# Designing an antibody Fv against a Caldalkalibacillus thermarum cytosolic protein

The target was a cytosolic protein from Caldalkalibacillus thermarum: MGWRDFLSNRVETSDTHPNENLKTRYYKTTQQQAMRFLKDLIEQDSRLRLLSYSEEHAEITAEYIKPKKAFMVISVIMVFPYRTAVDFTISTQTLWPTDWGFSRNQVQYFYRKLDGRFEFAGTGLGAQKG

The starting Fv, numbered sequentially along each chain, was: VH: QVQLQQPGTDLVKPGASVKLSCKASGYILTSTVVHWVKQRPGQGLEWIGNIFPKKGLVNQNEKFKNKATLTVDKSSSTAYMHLSSLTSEDSAVYYCAIIYNDPIYWGQGTTLTVSS VL: DIVMTQSQKFMSTSVGDRVSVTCKASQNIDNDVAWYQQKPGQSPKALIYSASIRASGVPDRFTGSGSGTDFTLTISDVQSEDLTEYFCEQHDSIPLTFGGGTKLEIK

In silico complex, binder last:
């Protein structure tokens, strides 16, 4: 499945993703705190333009202006008290069937930023123990 | 303002089934996770399970595996819990709850009475 | 299943006092504890997340502490509206489980 992610122009994280680095990551924080942090990251990044920010929809959308034109959708949903799931969908706007790992690398970039700010609670299925 | 509306009471006969509803307003149901909790007098609170509509996932307390089925109707913004083979032990207040932003929002509860 | 034990079912206190409600987990659950208040005839209301983080809109007189297995909800300067029932809850592991509750009563 690593080859499938590299050979795709779109990446979507999920709780059951076969690539461990693209499984949904959970953090000990609130929806609002995580969304505000991500909004600030996007607004401070010259590669990105914020398109929408909606706490009601638990969603942030942005577009990459460079180095490749791409769309990003971020889902931020609290599943347990102070336990929040963050998911990414990134797709490049290209006629080619692949973006040579760009979308995957951007997901990993954002997860590293989140890991540095919030306490990581695990991956997959609500980050449950047991 | 976020609100969860539940019917106040429901009266059913033993052996029957019931479908308890939790209607959401002031938020998007698929942007949250819906939890269900049972409270009997003197028995405290029991978590039944949750449903995560965006991911299509249900986590359920094994105790209620064959008792409760959790579903969501996205078009009506309503979560449902179907309880089967009702007995007097199912007489309780049933709450739905969501975790949306901070605080947790609870429905007002449905008092289910199973009367022989 | 993780058992959450609130050993005191009832506690007597007076307005203006400091009172502490305790909760013990049957195993280490780190800080994955919430505290709820429930008034008669009402649904629960969240007070504390993550053992020590106050929920939005909750007065400063409510504080949570503890980690591992022993957790405490402390109410400083008790008000008349605080004379009700309190539950702890763990969300470390499925199924989520609640303590049996502690009712604060007037002395």
């Amino acid at each position: 499945m690593g080859w499938r992610d590299f050979l795709s122009n779109r990446v979507e994280t999920s709780d059951t993703h076969p690539n461990e680095n693209l499984k949904t990551r959970y953090y000990k924080t609130t929806q609002q705190q995580a969304m505000r942090f991500l909004k600030d990251l996007i607004e401070q990044d010259s590669r990105l333009r914020l398109l929408s920010y909606s706490e009601e929809h638990a969603e942030i959308t942005a577009e990459y202006i460079k180095p490749k034109k791409a769309f990003m959708v971020i889902s931020v949903i609290m599943v347990f008290p102070y336990r929040t799931a963050v998911d990414f969908t990134i797709s490049t706007q290209t006629l080619w069937p692949t973006d040579w790992g760009f979308s995957r690398n951007q997901v990993q970039y954002f997860y590293r930023k989140l890991d540095g700010r919030f306490e990581f609670a695990g991956t997959g299925l609500g980050a449950q123990k047991g | 303002q976020v609100q969860l509306q539940q019917p106040g009471t429901d009266l059913v006969k033993p052996g029957a089934s019931v479908k308890l509803s939790c209607k959401a307003s002031g938020y998007i149901l698929t942007s949250t996770v819906v939890h269900w909790v049972k409270q009997r007098p003197g028995q405290g609170l029991e978590w039944i399970g949750n449903i995560f509509p965006k991911k299509g996932l249900v986590n359920q307390n094994e105790k209620f595996k064959n008792k409760a089925t959790l579903t969501v109707d996205k078009s009506s913004s309503t979560a449902y819990m179907h309880l089967s083979s009702l007995t007097s032990e199912d007489s309780a207040v049933y709450y739905c709850a969501i975790i949306y932003n901070d605080p947790i929002y609870w429905g007002q509860g449905t008092t289910l009475t199973v009367s022989s | 299943d993780i058992v959450m034990t609130q050993s005191q079912k009832f506690m007597s206190t007076s307005v203006g006092d400091r009172v502490s409600v305790t909760c013990k987990a049957s195993q280490n659950i780190d800080n994955d504890v919430a505290w709820y208040q429930q008034k008669p005839g009402q649904s629960p209301k969240a007070l504390i997340y993550s053992a020590s983080i106050r929920a939005s809109g909750v007065p400063d007189r409510f504080t949570g502490s503890g980690s591992g297995t022993d957790f405490t909800l402390t109410i400083s300067d008790v008000q008349s509206e605080d004379l009700t029932e309190y539950f702890c809850e763990q969300h470390d592991s499925i199924p989520l489980t609640f303590g049996g509750g502690t009712k604060l009563e007037i002395k």

All structures and binding effects here were computed rather than measured, and could be mistaken.

## The light-chain loops

The first step was light-chain D92->H, and binding-wise the variant was predicted to be about unchanged. The aspartate had packed against target K129 and formed a salt bridge with it, whereas histidine found no steady partner. Heavy-chain N59 gained a hydrogen bond to the backbone of target G126. The salt bridge appeared dispensable, and the starting design remained the baseline.

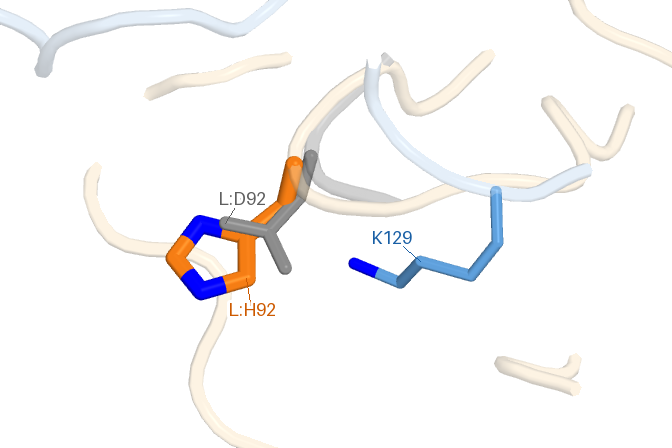
Light-chain D92->H near target K129, with the old side chain in gray, the new one in orange and target residues in blue. The close-ups each come from a single predicted structure, whose polar contacts are dashed; some don't hold up in repeat predictions, and the text doesn't count them.

Following light-chain I53->L, the Fv was expected to bind about as strongly as before. Both isomers packed against target Y82, so either seemed to suit that ring. Light-chain S93 and I94 picked up contacts with target K129, but the baseline stayed.

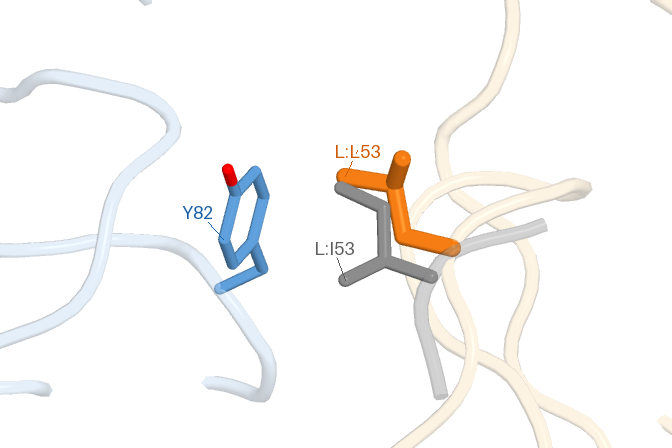
Light-chain I53->L beside target Y82.

From what the model said, light-chain D32->K with H91->M likely diminished binding greatly. D32 had formed salt bridges with target K28 and R83, while H91 had packed on target F80 and P81 and hydrogen-bonded to the P81 backbone. The variant could not be placed reliably on the target. Lysine was plausibly repelled by the basic pair, and methionine could not replace the hydrogen bond, though neither was tested alone.

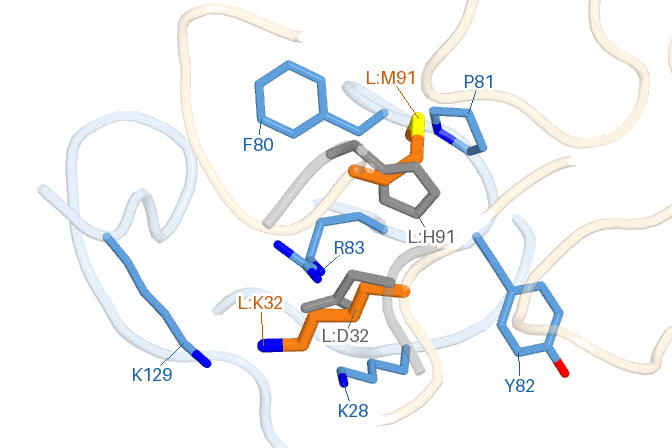
Light-chain D32->K and H91->M, laid onto the baseline's pose, near target K28, F80, P81 and R83.

## Both chains around target M78 to R83

Predicted affinity following heavy-chain V33->T and D102->P with light-chain D30->R and D92->E turned out lower. Heavy-chain T33 kept the packing on target V79 and hydrogen-bonded to the backbone of target M78, whose side chain met the new proline. However, both light-chain mutations gave up salt bridges to target K129: E92 bonded to the backbone of target R83 instead, and R30 sat near the like-charged target K28. Heavy-chain S31 also lost its hydrogen bond to target H57. Repulsion was a reasonable suspect, but the four mutations were not separated.

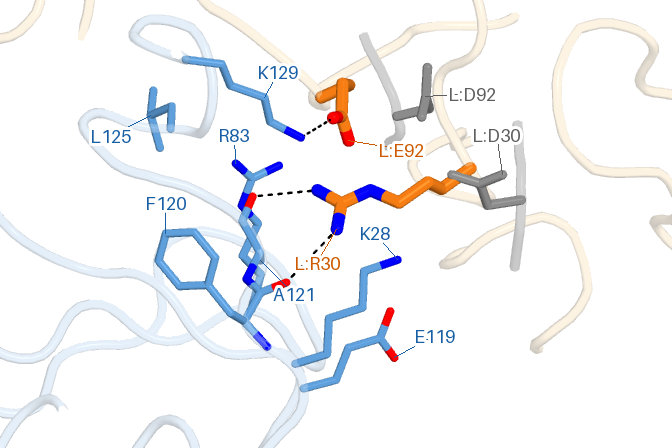
Light-chain D30->R and D92->E near target K28, R83 and K129.

The variant with heavy-chain L57->V and light-chain Y49->W was modelled as impaired in binding. The leucine had packed on target L125, but the shorter valine only grazed target G126. Tryptophan kept the tyrosine's contact with target P81 but not with Y82, and light-chain D92 stopped packing on target K129. Poorer hydrophobic fit at either site could have been responsible.

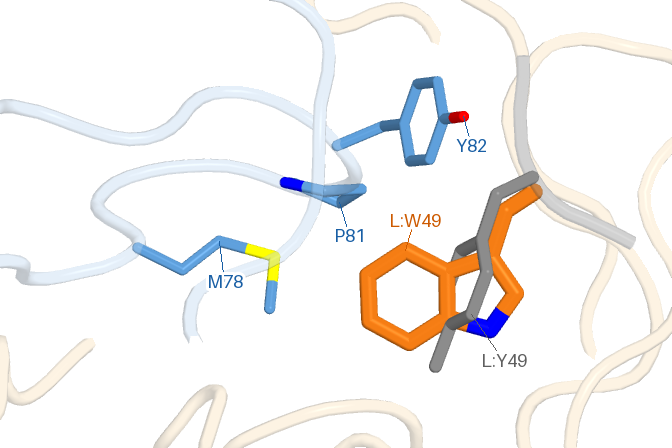
Light-chain Y49->W near target M78, P81 and Y82.

Following heavy-chain I104->S, the Fv was predicted to bind far more weakly. Isoleucine had only brushed target P81, and serine made no steady contact. So small a change in contacts did not explain so large a loss.

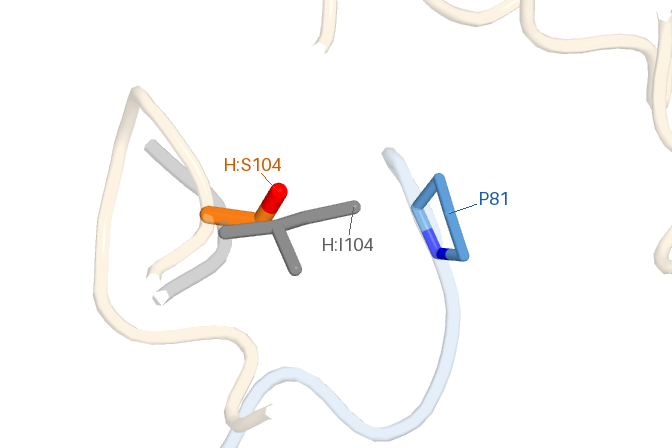
Heavy-chain I104->S near target P81.

According to the model, light-chain D92->H with L96->A likely enhanced binding, and this variant became the baseline. H92 again gave up the salt bridge to target K129, and alanine touched target F80 only lightly where leucine had packed against it. Light-chain D30 gained a salt bridge to target K28, while heavy-chain S31, F52 and K55 lost contacts. Since D92->H alone had been neutral, the gain probably came from L96->A or the combination. Perhaps the smaller side chain gave target F80 room to settle.

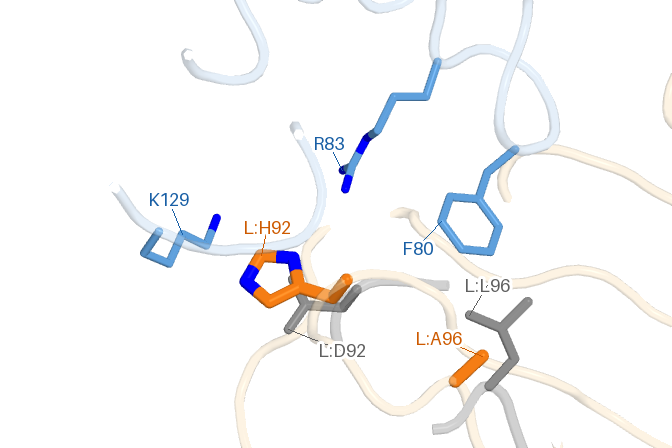
Light-chain D92->H and L96->A near target F80, R83 and K129.

## The heavy-chain loops and neighbouring light-chain positions

Computed affinity following heavy-chain N101->Q turned out higher, and the mutation was carried forward. Asparagine had lightly touched target Q31 and M78, while the longer glutamine grazed only M78. The contacts offered no clear reason for the gain.

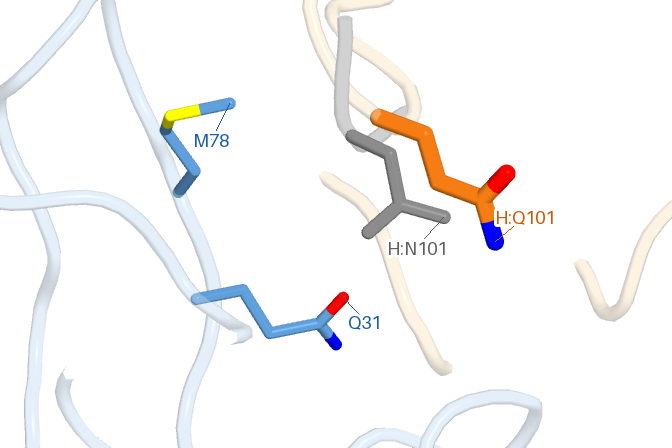
Heavy-chain N101->Q near target Q31 and M78.

Binding-wise, the variant combining heavy-chain I28->P and K54->R with light-chain D30->E and I94->L was predicted to be improved, and it became the baseline. Heavy-chain K54 had formed a salt bridge with target E59. Arginine instead hydrogen-bonded to target S75 and the backbone of target H57 and A58, and packed on target I77, a network suited to its broad guanidinium group. Heavy-chain P28 still packed on target E56 and H57, where heavy-chain S31 and Y100 gained hydrogen bonds to the backbone.

Light-chain E30 kept the salt bridges to target K28 and K129, despite lying near the acidic target E119. The leucine at light-chain 94 met target F80, where isoleucine had met L125. No single mutation could be given the credit.

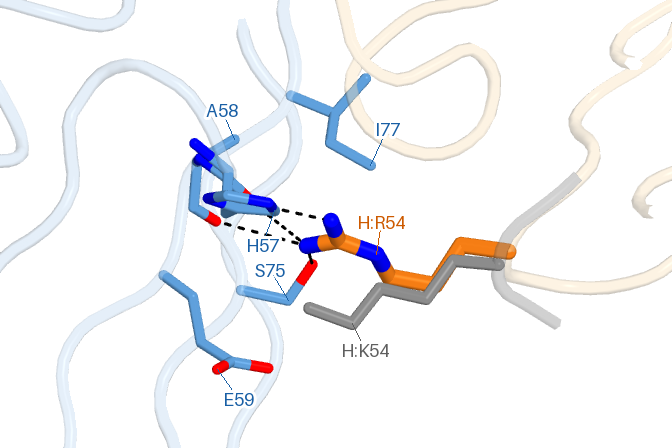
Heavy-chain K54->R among target H57, A58, E59, S75 and I77.

Following heavy-chain G56->D, the Fv was expected to bind about as strongly as before. Neither residue made steady contact with the target, which probably explained the tolerance. Light-chain L94 added packing on target L125, but the baseline stayed.

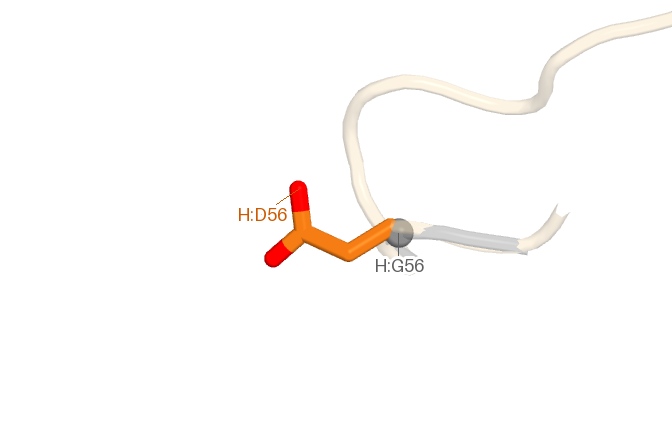
Heavy-chain G56->D, with no target residue close enough to be drawn.

The model suggested that heavy-chain S31->Q with R54->V greatly diminished binding. Glutamine still packed on target H57 but lost serine's hydrogen bonds to the backbone of target E56 and H57. Valine could make none of arginine's hydrogen bonds and scarcely reached target I77. Heavy-chain P28 also lost its packing, although heavy-chain K55 regained packing on target D15. Together, the mutations appeared to dismantle the grip on target E56 to A58.

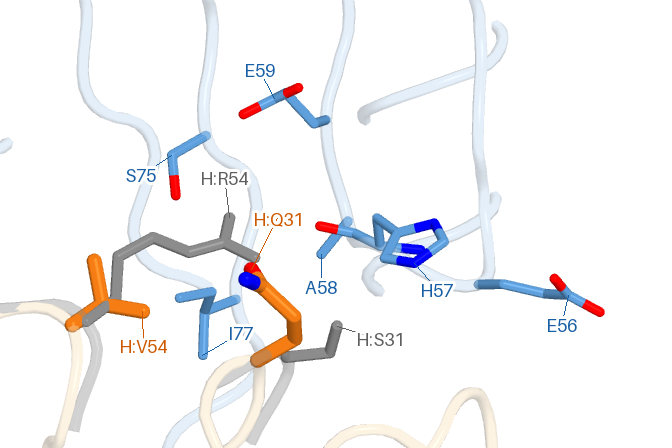
Heavy-chain S31->Q and R54->V near target E56, H57, A58, S75 and I77.

Predicted affinity following light-chain I29->V turned out essentially unchanged, so the baseline stayed. Neither side chain held a contact with the target, and removing one carbon seemed to matter little.

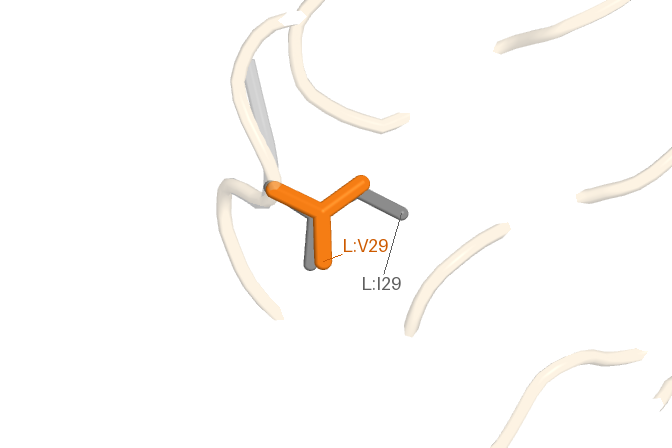
Light-chain I29->V, with no target residue close enough to be drawn.

The variant with heavy-chain P28->F, S31->G and F52->Y plus light-chain S50->Y was modelled as severely impaired in binding. Heavy-chain F28 kept the packing on target E56 and H57, but glycine lacked serine's hydroxyl and lost the hydrogen bonds there. Heavy-chain Y52 hydrogen-bonded to target S75 and stayed on I77, yet left target V79 and A85. Heavy-chain R54, K55 and Y100 lost contacts too. New packing, by light-chain Y50 on target K28 and Y82 and by heavy-chain W47 on target F80, apparently could not compensate.

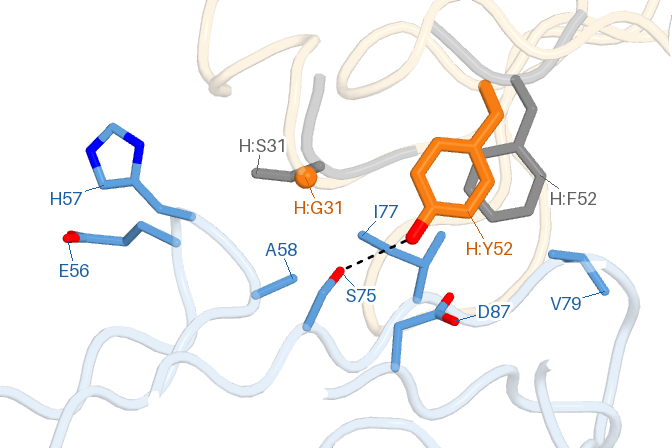
Heavy-chain S31->G and F52->Y near target E56, H57, S75, I77 and V79.

Following heavy-chain P103->E with I104->N, the Fv was predicted to bind more strongly, and both mutations were kept. Neither new residue held a target contact, and isoleucine's slight touch on target P81 disappeared. Instead, heavy-chain W47, Y100 and Q101 gained packing on target F80, E56 and E55, respectively, which suggested an indirect effect through the shape of CDR-H3. Despite the earlier serine result, position 104 did not need to be hydrophobic, at least beside E103.

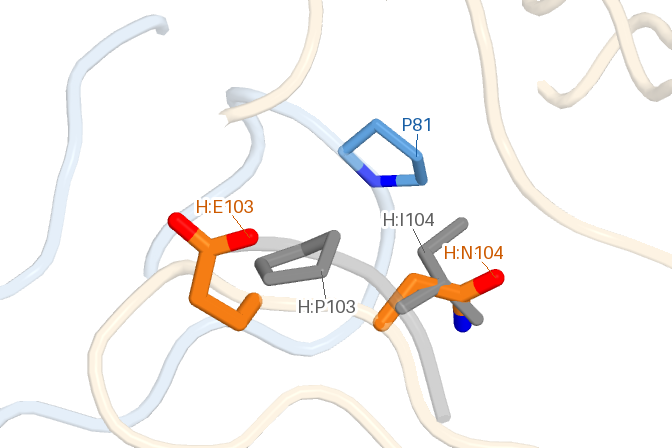
Heavy-chain P103->E and I104->N near target P81.

## What the target wanted

That variant was the best overall, with far better predicted binding than the start: VH: QVQLQQPGTDLVKPGASVKLSCKASGYPLTSTVVHWVKQRPGQGLEWIGNIFPRKGLVNQNEKFKNKATLTVDKSSSTAYMHLSSLTSEDSAVYYCAIIYQDENYWGQGTTLTVSS VL: DIVMTQSQKFMSTSVGDRVSVTCKASQNIENDVAWYQQKPGQSPKALIYSASIRASGVPDRFTGSGSGTDFTLTISDVQSEDLTEYFCEQHHSLPATFGGGTKLEIK

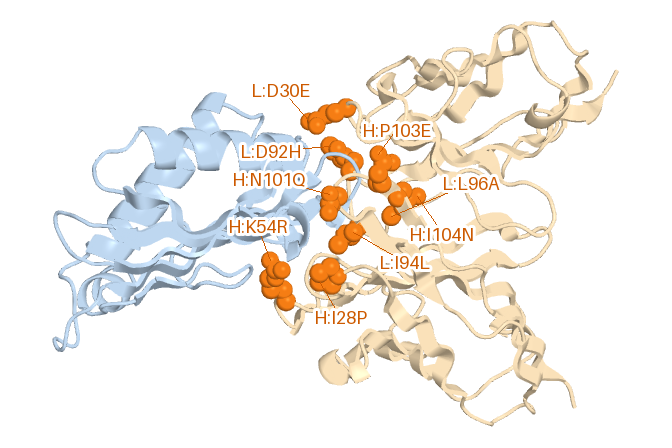
The final complex, with the target in pale blue, the Fv in pale orange and side chains that differ from the start as orange spheres.

The predictions favored hydrophobic and aromatic packing along target I77 to Y82, supplied by heavy-chain V33, W47, F52 and I99 and light-chain Y49, I53 and L94. Heavy-chain H35 and light-chain H91 added hydrogen bonds to that stretch's backbone. Bulk was not always preferred, since the best design had alanine at light-chain 96, beside target F80.

Target E56 to A58 favored hydrogen-bond donors aimed at its backbone: a small serine at heavy-chain 31, a long arginine at 54, and Y100. Elsewhere, the favored designs matched charges, with acidic residues at light-chain 30 and 32 facing target K28 and R83, and heavy-chain K55 facing target D15 and D87. The salt bridge from light-chain 92 was expendable.

The predictions argued against positive charge at light-chain 30 or 32, losing the hydrogen bonds at heavy-chain 31 and 54, and trimming heavy-chain L57 or enlarging light-chain Y49, though all of these were tried only in combinations. Serine at heavy-chain 104 was disfavored on its own, so even CDR-H3 positions with little target contact called for care.